Designing a minibinder against CheW

An arginine projects from a strand of the chemotaxis protein CheW, and the acidic side chains of a 68-residue minibinder gather around it. This CheW comes from Oxalobacteraceae. Every structure and outcome here is a computed prediction, with no measured affinity behind it.

Target sequence: MQVLLFQLGNDRYGIDTRHVVRVLPLLECKTVPHAPPWVAGLMNLRGEAVPVIDLRRLARSGQGGQDEHGERHDPGEPRFDTRIVLVRHVARDGRSRPLGLIVEHAREVIRLDPSGFAASAIDTPQAPYLGEVTTANGAILQLVDVDRLLGDEAAALLYPESAA

Starting binder: QTKLEIGREIMDEIFNNRPPEEQYDIVERTLGGYQALQAVPKNPDPDDQETDFLVIKDGRHYLVVFDN

This is the structural model for those sequences.
Amino acid sequence: MQVLLFQLGNDRYGIDTRHVVRVLPLLECKTVPHAPPWVAGLMNLRGEAVPVIDLRRLARSGQGGQDEHGERHDPGEPRFDTRIVLVRHVARDGRSRPLGLIVEHAREVIRLDPSGFAASAIDTPQAPYLGEVTTANGAILQLVDVDRLLGDEAAALLYPESAA
Amino acid sequence: QTKLEIGREIMDEIFNNRPPEEQYDIVERTLGGYQALQAVPKNPDPDDQETDFLVIKDGRHYLVVFDN
């Protein structure tokens, strides 16, 4: 399997490149009123309004969001290498729709043997999108399941026509 | 399987998993002295100013995006 690597804070993650449409620069997003704080908003992508979520904030909302050193970072502040990874999100009904993911260091693509993955030793029921783990380039890597990033309530908020 | 062949599979999976009219030619380039592959749209859109490369450096594959 081919995996696009990225970071959220100091932690390494990857997504299957089959979900990847494009890596974009950080784009201005229109705020969605009353959305969770991990919803960055809507970006205008060639005349289409595309939902964008901040995975740095989403990961913190599920696990209590201090870094290893007890420091609090503003995950909404852009960094030099902050990017939007545009993905195909497949709903439970099988409909595919665009979703933007704000992540850091979305550059390297690696090829991994699926047999080298193991289940995470830590159960994370508040972060169901976190998948199997492996070691890549001397560090732990965890897969993100793109299709599990949104619960039903968030999906209905961001894709109101699909919910109908 | 060579690093270039792997790079073509990566670029095809990202850029050509879409309807044929939206697909890209994957073209060999040199970028900064490194082997690279460029995704060149078959039907260019003047509102899309981005140029996408996969660079092969030290046996690794890196996605690089330029705004024109």
């Amino acid at each position: 399997m081919q995996v696009l690597l990225f970071q959220l804070g100091n932690d390494r993650y990857g997504i299957d490149t089959r979900h990847v449409v494009r890596v974009l620069p950080l784009l201005e997003c229109k705020t969605v009123p009353h959305a969770p704080p991990w919803v960055a908003g809507l970006m205008n992508l060639r005349g289409e309004a595309v939902p964008v979520i901040d995975l740095r904030r989403l990961a913190r909302s599920g696990q209590g969001g201090q870094d290893e050193h007890g420091e609090r970072h503003d995950p909404g502040e852009p960094r030099f290498d902050t990017r939007i990874v545009l993905v195909r999100h497949v709903a439970r009904d099988g409909r595919s729709r665009p979703l933007g993911l704000i992540v850091e260091h979305a550059r390297e693509v690696i090829r991994l043997d699926p047999s080298g993955f193991a289940a995470s030793a830590i159960d994370t029921p508040q972060a169901p999108y976190l998948g199997e783990v492996t070691t890549a380039n001397g560090a732990i890597l965890q897969l993100v399941d793109v299709d599990r990033l949104l619960g039903d309530e968030a999906a209905a908020l961001l894709y109101p026509e699909s919910a109908a | 399987q060579t690093k270039l062949e792997i790079g073509r599979e990566i670029m095809d999976e990202i850029f050509n998993n879409r309807p044929p009219e939206e697909q890209y030619d994957i073209v060999e380039r040199t970028l900064g002295g490194y082997q690279a592959l460029q995704a060149v749209p078959k039907n260019p859109d003047p509102d899309d100013q981005e140029t996408d490369f996969l660079v092969i450096k030290d046996g690794r594959h890196y996605l690089v995006v330029f705004d024109n």

That arginine is target R22, met by binder D48, E50 and D52. Nearby, the binder's fourth strand pairs with the backbone of target R107 and V109, and its first helix lies across target Q2, T17 and V20. Below, residues belong to the binder unless marked as the target's, and each design is built on and compared with the best design so far.

What does L63I do in the fourth strand? L63 hydrogen-bonds to target R107, backbone to backbone, and rests on target V109. The mutation is predicted to improve binding and is kept. Isoleucine retains both contacts and reaches target V23, so its branched shape, well suited to strands, may fit this hydrophobic patch more closely.

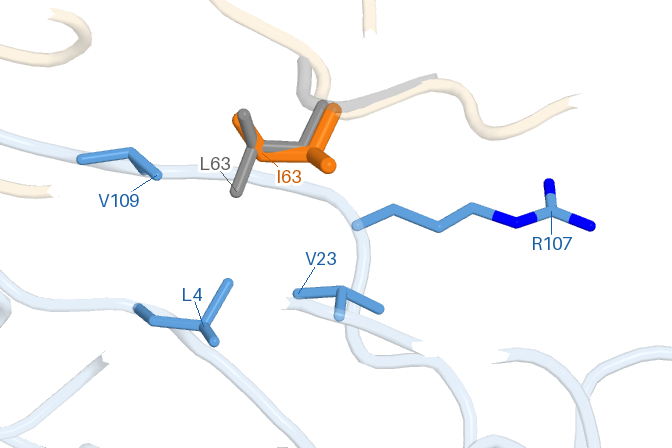
L63I beside target V23, R107 and V109, with the old side chain gray, the new one orange and target residues blue. Each close-up shows one of several predicted models, with close polar atoms joined by dashes; the text counts only contacts that most of the models share.

How do I6V, N17M and R18A fare together? Helix residue I6 grazes target Q2 and R111. In the following loop, N17 hydrogen-bonds to target R88, and R18 to the backbone of target V21. The trio is predicted to weaken binding greatly. No reliable bound structure emerges, and the cause cannot be assigned to one mutation.

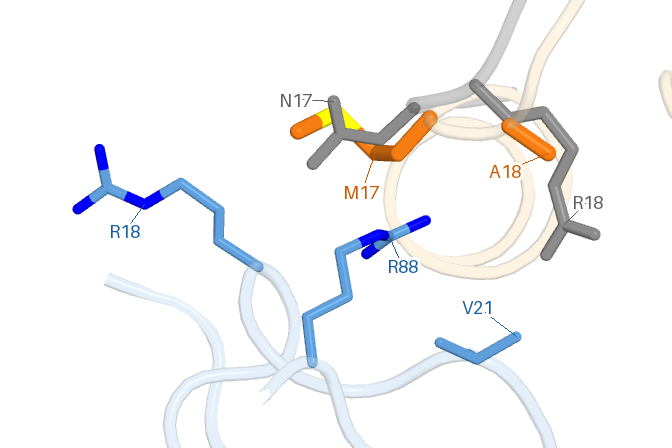
N17M and R18A near target R18, V21 and R88.

What about E13V and E50L, with I63L restoring the leucine? E13 touches target T17 and R18 but sits near the like charge of target D16. E50 forms a salt bridge with target R22, and I63 contacts target V23 and V109. This combination is predicted to strengthen binding, and all three carry forward. V13 still lies against target T17 and R18, L50 contacts target R22 and P25, and L63 gives up target V23. Less repulsion and more nonpolar contact may both contribute.

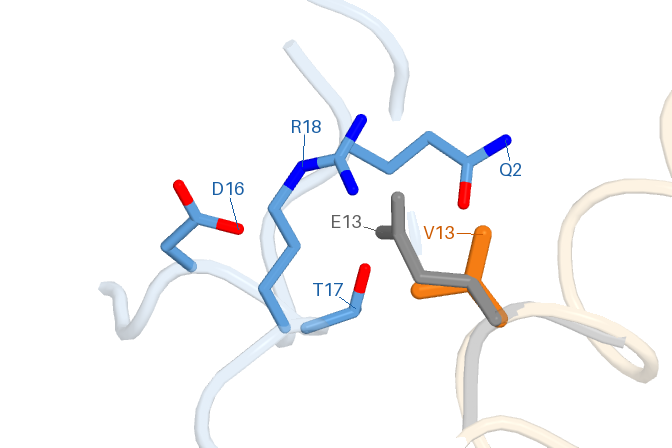
E13V beside target D16, T17 and R18.

What happens with L63R, at the leucine resting on target V109? Binding is predicted to diminish sharply. The model finds no convincing placement, probably because a long, charged side chain suits this hydrophobic spot much less than leucine or isoleucine does.

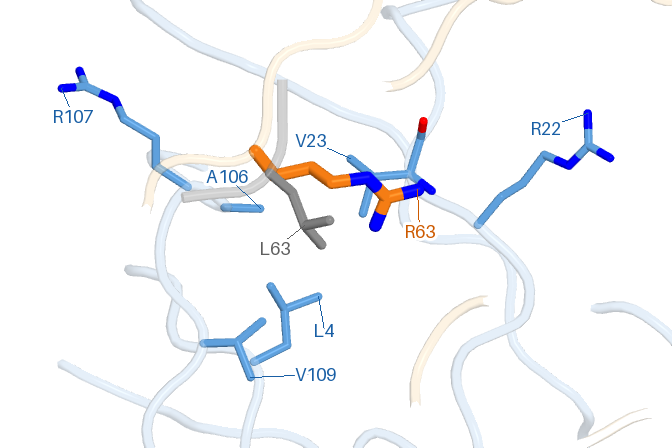
L63R near target L4, V23, R107 and V109.

Does V27R matter, in the first strand where valine makes no lasting target contact? Predicted binding is essentially unchanged, and valine stays. The arginine finds no partner either, which likely explains the indifference.

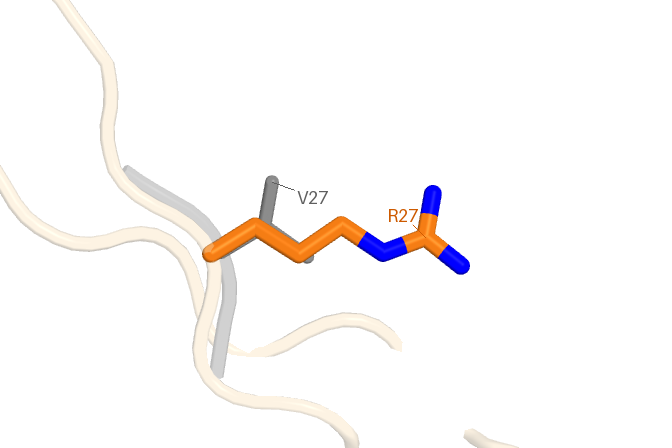
V27R, with no target residue close enough to draw.

What comes of R18L, L50F and D52M? R18 bonds to the backbone of target V21, L50 touches target R22 and P25, and D52 pairs with the charge of target R22. The set is predicted to impair binding severely. L18 only brushes target R88, F50 settles on target L24, P25 and L27, and M52 lies against target R22 and V23. Both D48 and position 52 lose their salt bridges to target R22, which the added hydrophobic contact may be unable to repay.

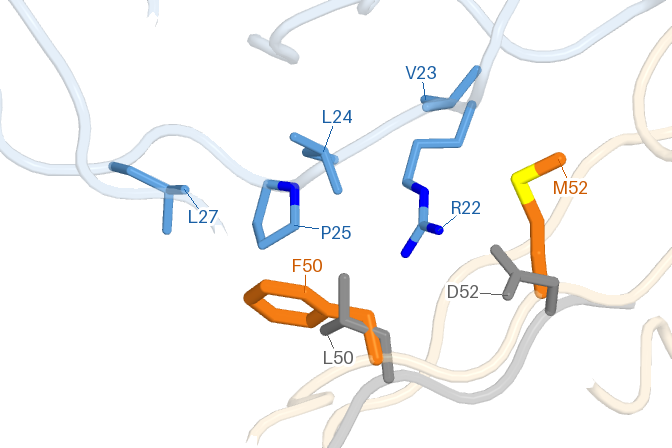
L50F and D52M along target R22, V23, L24, P25 and L27.

And R18W alone? Besides bonding to target V21, binder R18 sits close to the positive charge of target R88. The mutation is predicted to weaken binding. Tryptophan leans on target R88 but lacks the hydrogen bond, suggesting that removing the charge repulsion is not enough to make up for what arginine provides.

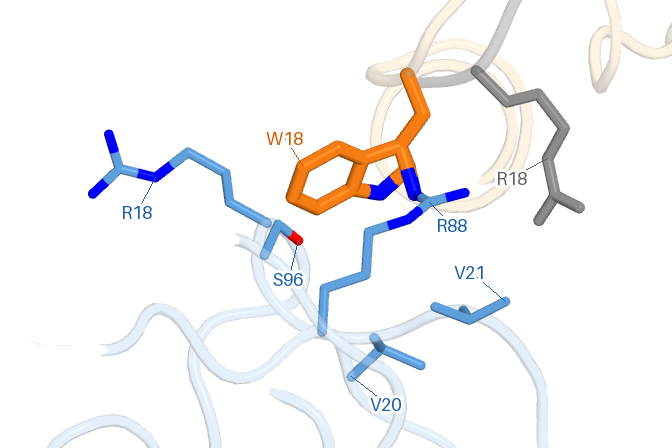
R18W near target V20, V21 and R88.

What follows from I10Y and I14E in the helix? I10 nestles against target Q2 and V109, and I14 against target T17 and V20. The pair is predicted to diminish binding drastically. With no dependable complex to inspect, the bulky ring, the new charge or both might be disrupting a close hydrophobic fit.

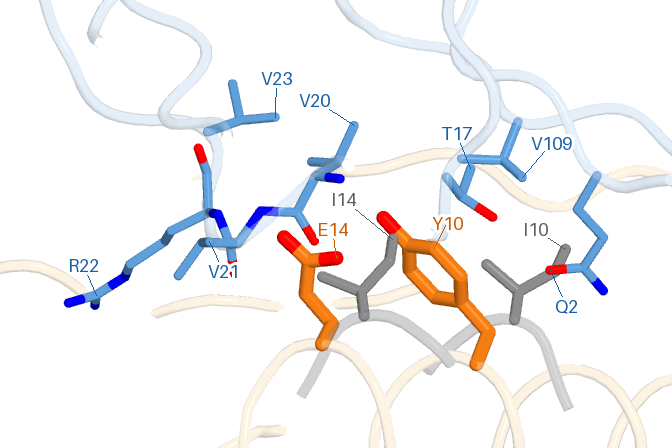
I10Y and I14E facing target Q2, T17, V20 and V109.

How about F66E and D67P, at the end of the fourth strand, where neither original residue holds steady contact with CheW? Together they are predicted to boost binding, and both are adopted. The new residues make no steady contact either. V65 gains target L24, while I6, R18 and L50 lose some contact, including the bond from R18 to target V21. These shifts do not explain the gain.

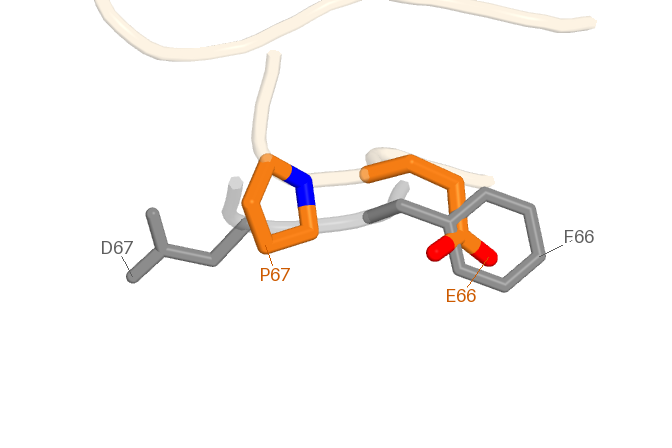
F66E and D67P, with no target residue near enough to show.

Where do I6V, D52L and Y62H lead? I6 skims target R111, D52 forms its salt bridge with target R22, and Y62 lies over target R107 and E108. The design is predicted to impair binding heavily and yields no trustworthy arrangement. Losing the acid at 52 is a plausible cause, though the other mutations could matter as much.

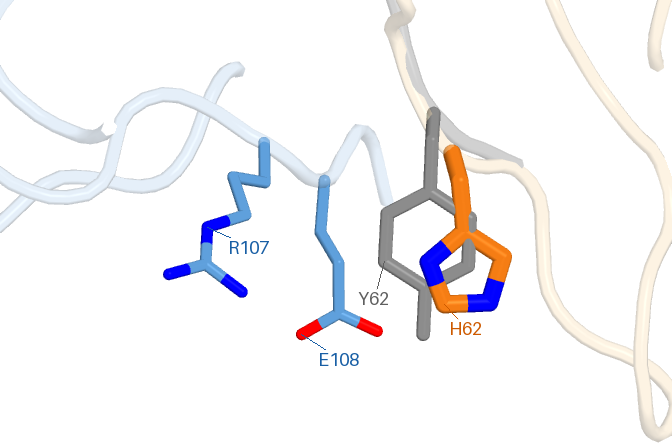
Y62H beside target R107 and E108.

What is the effect of E9D, I14M and R18E? E9 forms a salt bridge with target R111, I14 covers target T17 and V20, and R18 remains near target R88. These mutations are predicted to diminish binding. E18 gains a salt bridge to target R88, but N17 loses its hydrogen bond there. The shorter D9 hardly reaches target R111, and M14 keeps only target V20, so the helix may sit less securely.

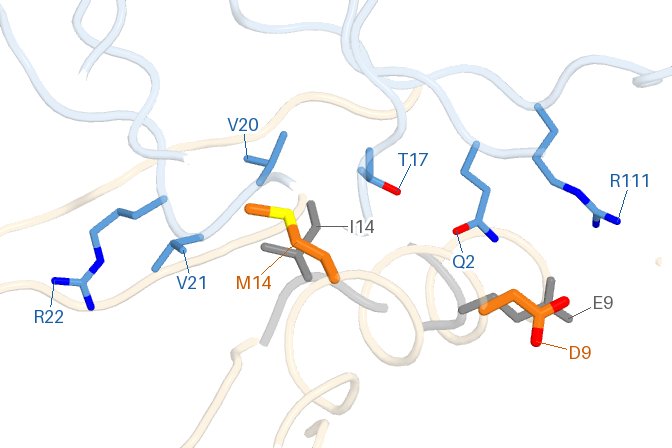
E9D and I14M near target T17, V20 and R111.

How does I10V change things, trimming the isoleucine against target Q2 and V109? Binding is predicted to hold about level, and I10 remains. Valine touches the same residues, so a slightly smaller branched side chain apparently suffices.

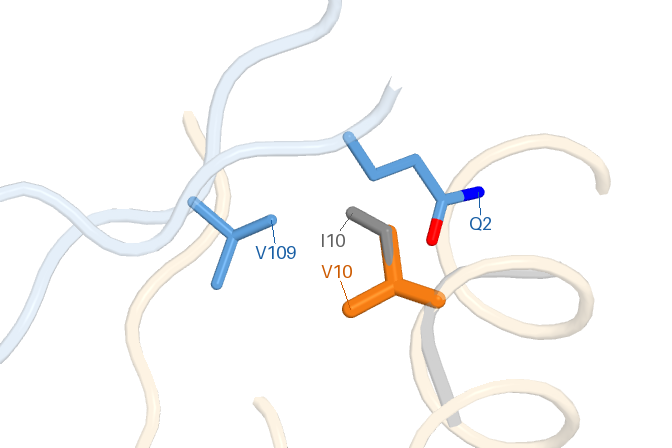
I10V against target Q2 and V109.

What about E9W, I10Q and N17L? E9 pairs with target R111, I10 contacts target Q2 and V109, and N17 hydrogen-bonds to target R18 and R88. Together they are predicted to weaken binding markedly. No credible complex results, perhaps because the helix gives up a charge pair and a hydrophobic anchor at once.

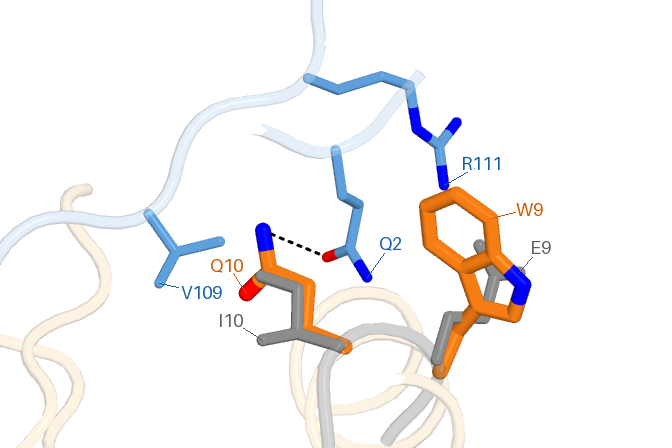
E9W and I10Q near target Q2, V109 and R111.

What does D45L do to a loop whose aspartate forms a salt bridge with target R46? Predicted binding barely moves, so D45 is retained. Leucine still touches target R46, and nearby D47 takes over the salt bridge, probably compensating.

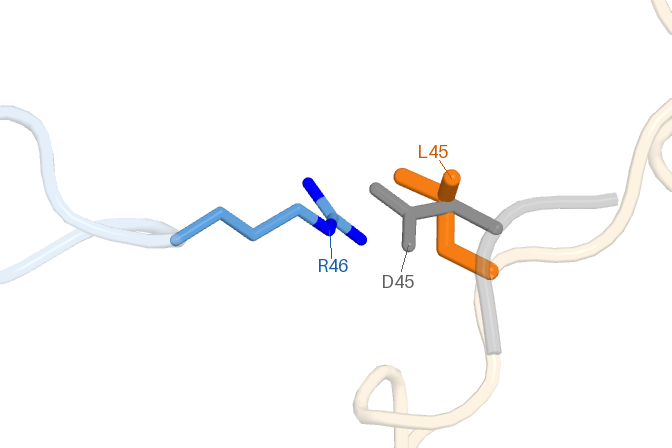
D45L beside target R46.

How do N17L and L50K play out? N17 bonds to the backbone of target R18 and to target R88, while L50 bonds to target R22 and touches target P25. The pair is predicted to impair binding substantially. L17 keeps the backbone-mediated link to target R88 but loses the bond to target R18, and K50 scarcely meets target R22 or P25. Repulsion between lysine and target R22 may add to the cost of the lost bonds.

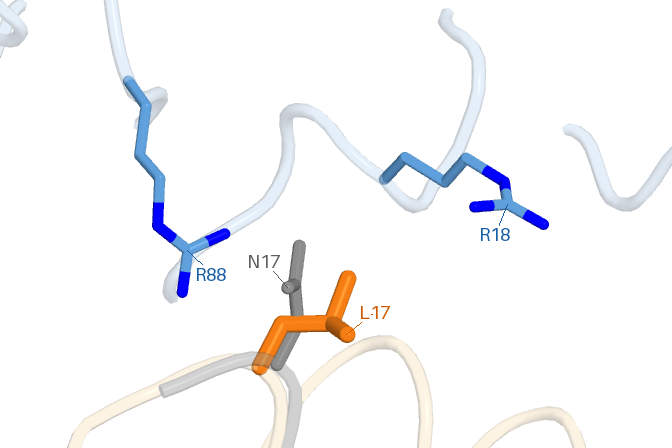
N17L near target R18 and R88.

What happens when E9V, at the salt bridge to target R111, accompanies R18E, beside target R88? Binding is predicted to weaken greatly. V9 merely grazes target Q2. Again E18 pairs with target R88 while N17 loses its bond there, so the new salt bridge seems insufficient to offset the losses.

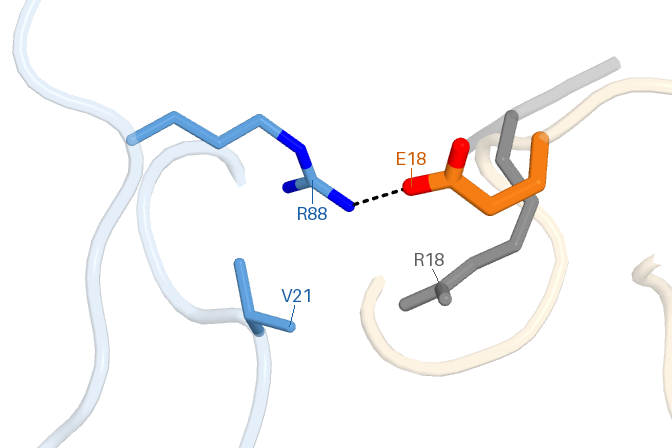
R18E near target V21 and R88.

The best design overall carries E13V, E50L, F66E and D67P, and is predicted to improve binding greatly over the start, with a confidently modelled interface.

Final binder: QTKLEIGREIMDVIFNNRPPEEQYDIVERTLGGYQALQAVPKNPDPDDQLTDFLVIKDGRHYLVVEPN

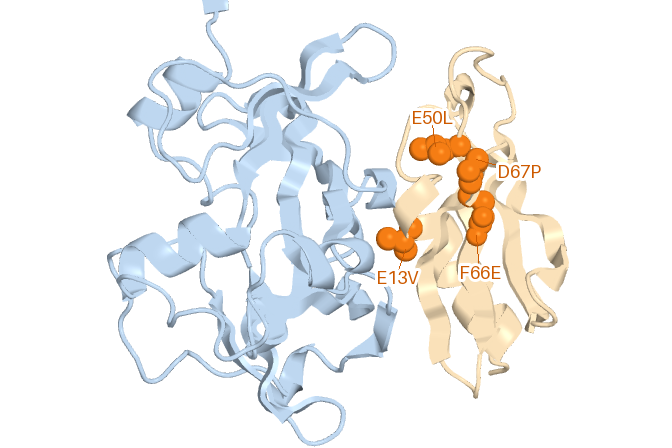
The final complex, with the target pale blue, the binder pale orange and side chains that differ from the start as orange spheres.

The predictions favor a binder that pairs its strand with target R107 and V109 and places leucine or isoleucine at 63, avoiding arginine. They favor an aliphatic helix face, with isoleucine or valine at 10, valine at 13 and isoleucine at 14. Around this core, the best design sets E9 against target R111, D48 and D52 against target R22, and L50 against target P25, while keeping N17 and R18 near target R88. Positions 27 and 45 look more forgiving.

The modelled results argue against tryptophan at 18. They also caution against bulky or polar residues at 10, a charge at 14, lysine at 50 and replacing E9 or D52, although those mutations were only tested in combination.